The target is a DksA C4-type domain-containing protein from Paenibacillaceae.

Target sequence: MMHKQEELLQRFPWAESKDGNGCGRGHLAPCWCGDGWYTLIYSMFEEIENLFKAENRPMDIEVYEIKEKYGEMRVSIGSSLREVYNIVDTYEQRSSEVCEECGEKGKIRDNNGWLSAHCDSCYQKHIG

Starting antibody Fv, numbered sequentially along each chain: VH: QITLKESGPTLVKPTQTLTLTCTFSGFSRSDRVRLVSWIRQPPGKALEWLASITGHDFKFYNPSLKSRLTVTKDTSKNQVVLTMTNMDPVDTATYYCARLDANGRTYWGQGTLVTVSS VL: DIQMTQSPSSLSTSVGDRVTITCRASQDVGDLLAWYQQKPGKAPKLLIYDATRLQSGVASRFSGSGSGTDFTFTISSLQPEDVATYFCQQEIPSHSTFGQGTKLEIK

All structures and effects described here are computational, with a prediction rather than an assay deciding each outcome.

Introduced into the starting design, VH A102D/VL S94E produces a predicted loss in binding. The original residues lie at the margins of the interface, VH A102 grazing target D89 and E92 and VL S94 grazing target N112 and G113. The variant cannot be placed reliably, so its contacts are unknown, although an aspartate beside two target carboxylates would plausibly be repelled. The starting design remains the incumbent, the best design so far and the basis of the next trial.

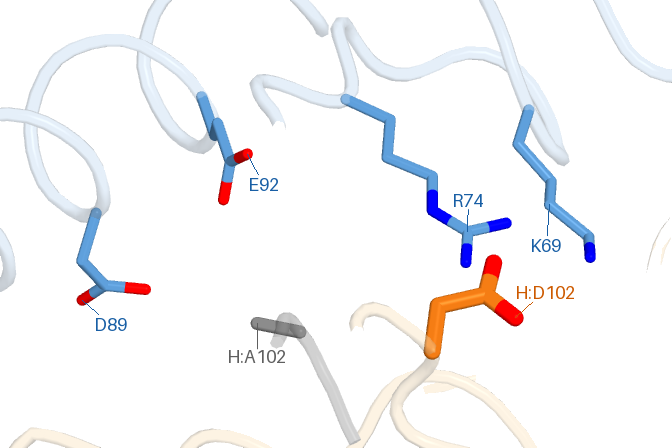
VH A102D, laid onto the earlier pose, with the old side chain in gray, the new one in orange and target K69, R74, D89 and E92 in blue. In every panel, a dashed line is a polar contact in that particular model; the text follows the consensus of the predictions, so the two can differ.

The predicted affinity of the VH F60W/VL S94T variant is lower than that of the incumbent. VH F60, in CDR-H2, rests against target D110 and L115. The larger indole may not fit there, or the branched threonine may sit poorly near target G113, but no dependable pose emerges to distinguish these possibilities.

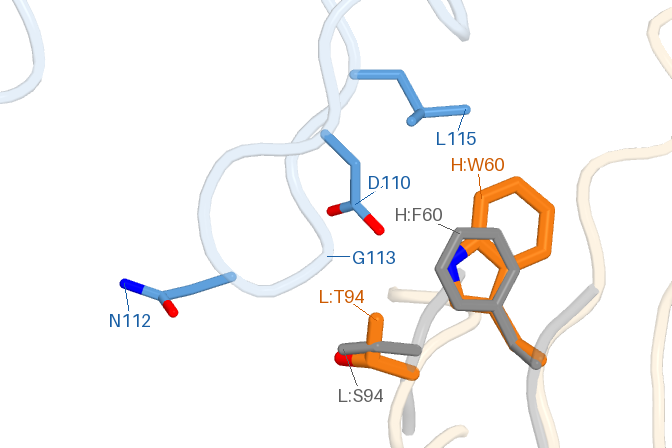
VH F60W/VL S94T, laid onto the earlier pose, with target D110, N112, G113 and L115.

The next change is VH D31R/VL L32E, and the modelled hold on the target becomes tighter. In CDR-L1, VL L32 leans on target W114, whereas the glutamate forms a salt bridge with target K69. VH position 31 makes no lasting contact as either residue. Elsewhere, VH S30 gains a hydrogen bond to target D89, and VH F60 and VL S94 settle against target G113. The new charge pair is the most visible explanation, though it is not tested alone. Both mutations are carried forward.

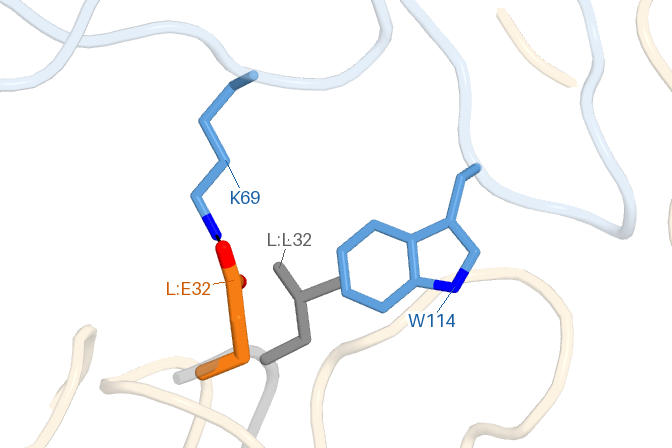
VL L32E with target K69 and W114.

VH G55R/VL D31N makes predicted binding weaker. VL D31 pairs with target K67 but lies near the like charge of target E65, while the neutral asparagine hydrogen-bonds to both. In CDR-H2, VH R55 reaches target E72, where glycine had no steady contact. However, the pose shifts, VH R32 loses its salt bridges to target E72 and E92, and VH S30 loses its hydrogen bond. The added arginine may displace an existing partner of this acidic patch, masking any benefit of the asparagine. Neither mutation is kept.

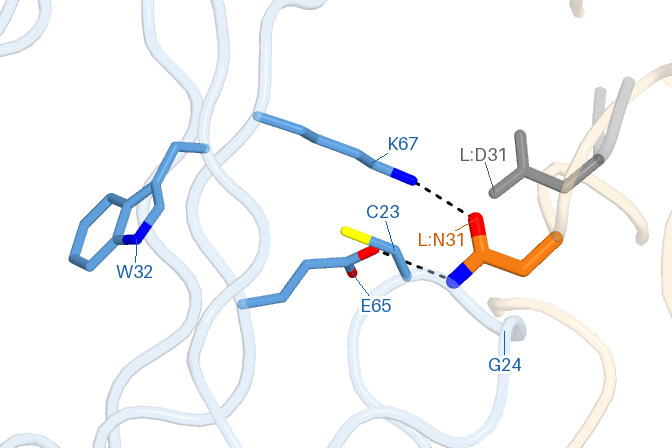
VL D31N with target C23, G24, W32, E65 and K67.

In the case of VH R29M/VL I92D, computed binding suffers. VH R29 lies against target Y85, a contact methionine does not maintain. VL I92, in CDR-L3, packs against target W114, whereas aspartate only skims that ring and target Y70. The pose moves, bringing VH V33 onto target Y70 and E72 but breaking the salt bridge from VH R34 to target E72. A carboxylate is probably a poor substitute for a hydrophobic side chain beside an indole, though either mutation could contribute.

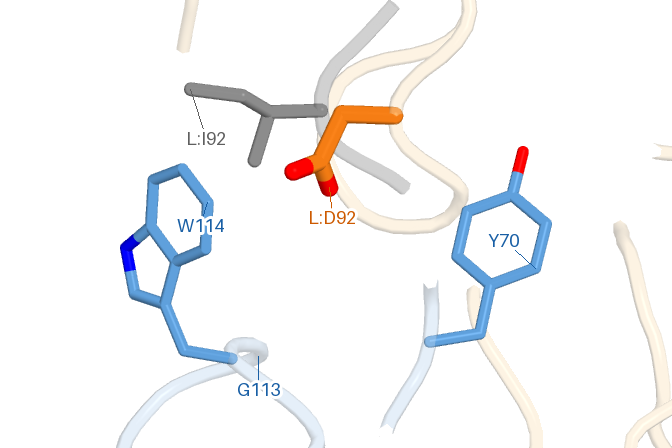
VL I92D with target Y70, G113 and W114.

VL D50N/R53Y amounts to a predicted setback. These CDR-L2 residues complement a surface of mixed charge, VL D50 forming salt bridges with target K67, K69 and R74, and VL R53 with target D19 and E65. Their replacements make only glancing contacts, the tyrosine with target C23 and R25. Losing this network apparently outweighs both the removal of a like charge near target E65 and new salt bridges from VH R31 to target D89 and E92.

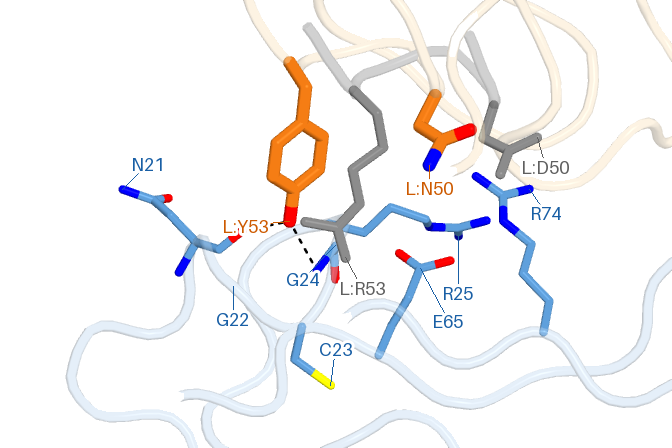
VL D50N/R53Y with target N21 to R25, E65 and R74.

Introduced into the incumbent, VH L35M/L100Y produces no net change in predicted binding. Both leucines touch target Y70. Methionine preserves that contact, while the tyrosine in CDR-H3 finds no stable partner, and VL E32 gains packing against target K69. The contact made by VH L100 thus appears dispensable or compensated, and the incumbent stands.

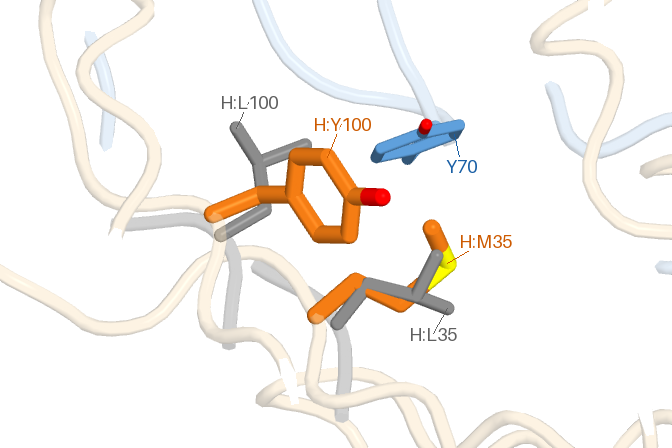
VH L35M/L100Y with target Y70.

The modelled affinity of the VH R34L/VL S96N variant seems about the same as the incumbent's. VH R34, in CDR-H1, forms salt bridges with target E72 and E92, hydrogen-bonds to the backbone of target M73 and lies against target R74. Leucine exchanges all this for packing on target Y70, while VL position 96 has no steady contact before or after. Hydrophobic contact and the removal of a positive charge beside target R74 may offset the lost polar bonds. The pair is not retained.

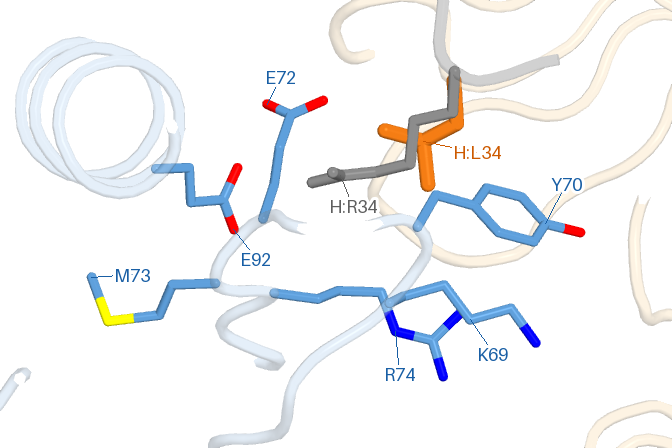
VH R34L with target Y70, E72, M73, R74 and E92.

The next change is VH R29I/F58I, and the predicted hold on the target becomes far looser. VH F58, in CDR-H2, covers target I108, D110 and L115, and VH R29 touches target Y85. The variant has no trustworthy pose. A branched aliphatic side chain may be unable to cover this largely hydrophobic patch as a flat ring does, although the loss of the arginine may also count.

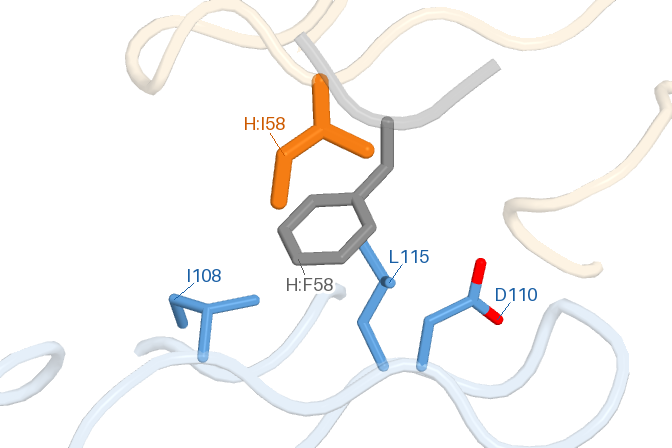
VH F58I with target I108, D110 and L115.

VH R29Y/VL R53T makes computed binding essentially no different. The tyrosine lies against target R82 instead of Y85, and the threonine gives up the salt bridges to target D19 and E65. Neither arginine seems essential in this background, which points tentatively to VL D50N and VH F58I as the costlier members of their earlier pairs. The incumbent is unchanged.

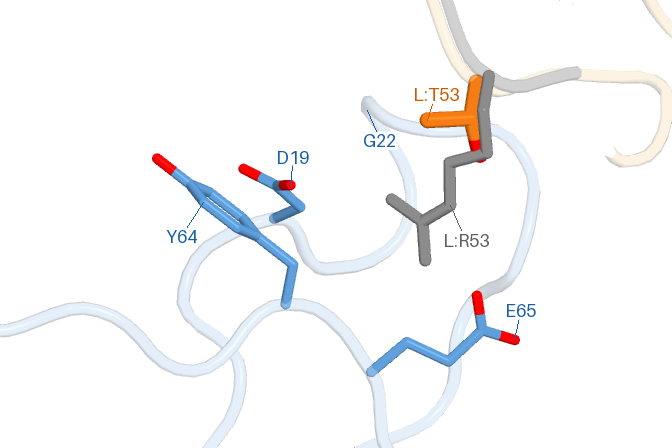
VL R53T with target D19, G22, Y64 and E65.

In the case of VL D31N/S94Y, predicted binding improves. VL S94 touches only target G113, whereas the tyrosine spreads across target Y70, G113, W114 and L115 and hydrogen-bonds to the L115 backbone. A ring with a polar tip suits this combination of hydrophobic side chains and accessible main chain. VL N31 again hydrogen-bonds to target E65 and K67, and VL E32 gains a salt bridge to target K67, although the losses include the one between VL D50 and target K69. The tyrosine is the likelier main contributor, but its effect is not isolated. Both mutations enter the incumbent.

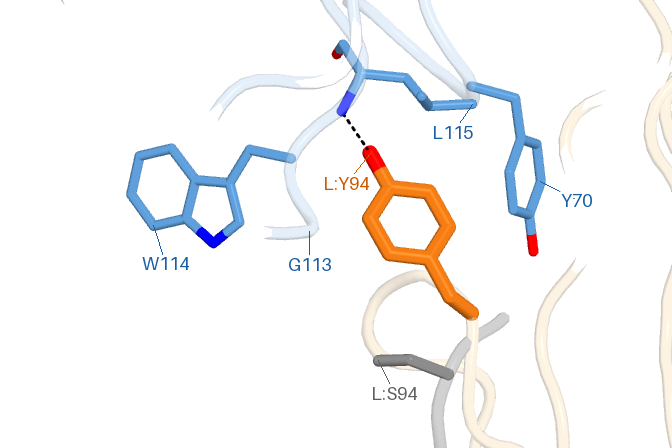
VL S94Y, with the old binder laid onto the new pose, beside target Y70, G113, W114 and L115.

VH A102G/VL S96Q amounts to a predicted improvement. Glycine, like alanine, only brushes target D89 and E92, and VL position 96 still has no consistent partner. The one other difference is that VH F58 loses contact with target D110, so the contacts do not explain the gain. Both mutations are carried forward.

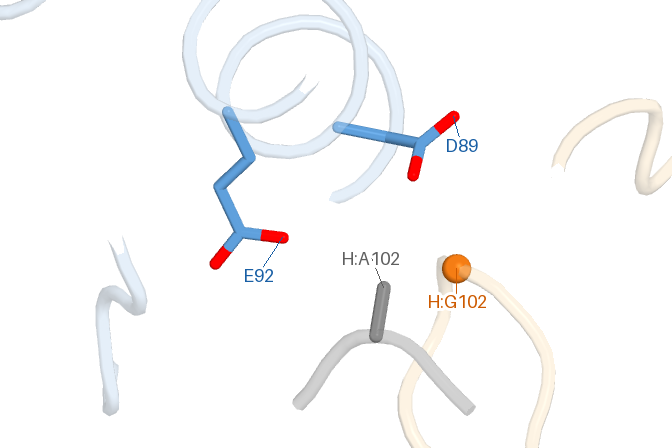
VH A102G with target D89 and E92.

Introduced into this incumbent, VH R34L/VL R53S produces a loss in modelled binding. VH R34 gives up its salt bridge to target E92 and its contact with target R74, leaving leucine against target E72. Serine retains neither the salt bridge of VL R53 to target D19 nor its packing on target Y64. VH H56 also loses its hydrogen bond to target E72, although VH R31 engages target D89 and T90. Each arginine was replaced earlier without evident cost, so the loss may reflect their joint removal, the altered background or the choice of serine.

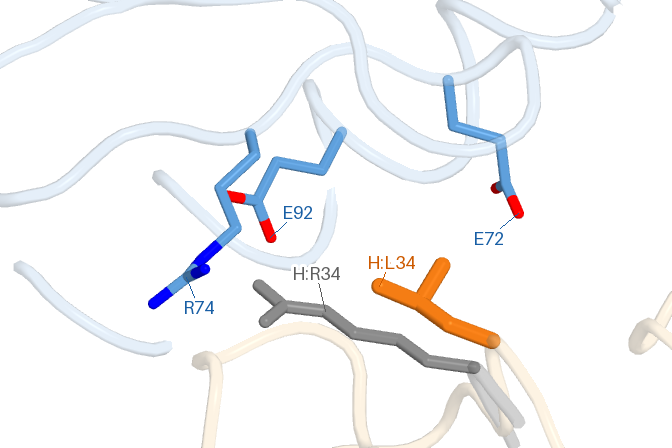
VH R34L with target E72, R74 and E92.

The predicted affinity of the VH G102A/VL N31K variant is far lower than the incumbent's. Lysine abandons the hydrogen bonds to target E65 and K67 and makes only marginal contact with target N21 and G24, perhaps because target K67 repels it. The restored alanine grazes the same residues as glycine. The contacts therefore implicate the lysine, but the reversion also undoes part of an earlier gain and cannot be dismissed.

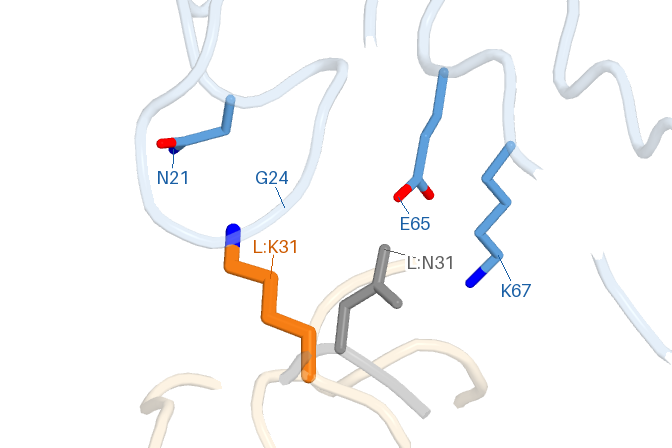
VL N31K with target N21, G24, E65 and K67.

The next change is VH F58M/VL N31D, and the computed hold on the target becomes far looser. Methionine still touches target I108 and L115, but lacks the broad face of phenylalanine. Aspartate recovers the salt bridge to target K67 and touches target R25, at the price of again placing a negative charge near target E65. These modest differences only partly explain so large a loss, although the result agrees with the earlier trial that removed the VH F58 ring.

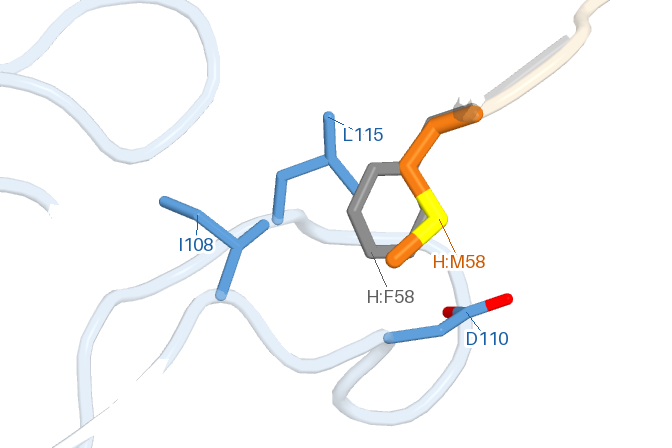
VH F58M with target I108, D110 and L115.

VL E91R/Y94F makes predicted binding much weaker. VL position 91 keeps its backbone hydrogen bond to target K69, but now carries a positive charge near that lysine. Phenylalanine lacks the hydroxyl, loses the hydrogen bond to target L115 and lies against target G113 and W114, no longer reaching Y70 or L115. VH R32 also loses its salt bridge to target D89. The hydroxyl may anchor the ring, though the charge reversal could share responsibility. Neither mutation is kept.

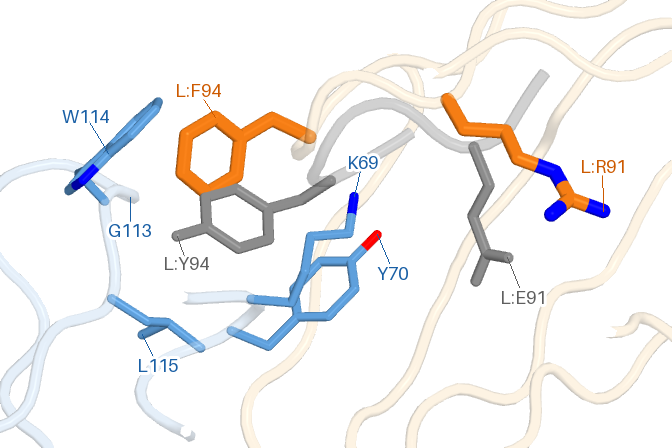
VL E91R/Y94F with target K69, Y70, G113, W114 and L115.

The best design overall therefore carries VH D31R/A102G and VL D31N/L32E/S94Y/S96Q. It is predicted to bind far better than the starting design, and its interface is modelled with confidence.

Final sequence: VH: QITLKESGPTLVKPTQTLTLTCTFSGFSRSRRVRLVSWIRQPPGKALEWLASITGHDFKFYNPSLKSRLTVTKDTSKNQVVLTMTNMDPVDTATYYCARLDGNGRTYWGQGTLVTVSS VL: DIQMTQSPSSLSTSVGDRVTITCRASQDVGNELAWYQQKPGKAPKLLIYDATRLQSGVASRFSGSGSGTDFTFTISSLQPEDVATYFCQQEIPYHQTFGQGTKLEIK

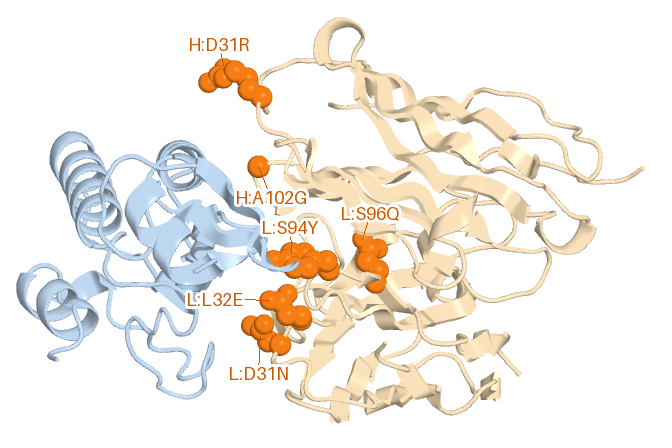
The whole final complex, with the target in pale blue, the binder in pale orange and the side chains that differ from the start as orange spheres.

Taken together, the predictions favor aromatic side chains over the hydrophobic surface formed by target Y70, I108, W114 and L115. These are phenylalanines at VH 58 and 60 and a tyrosine at VL 94, which can also bond to the target backbone. Target K67 and K69 are well met by an acid at VL 32, with a neutral amide at VL 31, where target E65 and K67 present opposite charges side by side. The acidic patch of target E72, D89 and E92 is served by VH R32, supported by VH R34 and H56. VH G102 and VL Q96 are favored together, for no evident structural reason.

Because the mutations come in pairs, the cautions remain inferences. The predictions disfavor removing the ring at VH 58 or the hydroxyl at VL 94, enlarging VH 60, and stripping the charges from both VL 50 and 53 or from both VH 34 and VL 53. They likewise argue against acids at VH 102, VL 92 and VL 94, and against positive charge at VH 55 or at VL 31 and 91, the last two lying beside the target's lysines.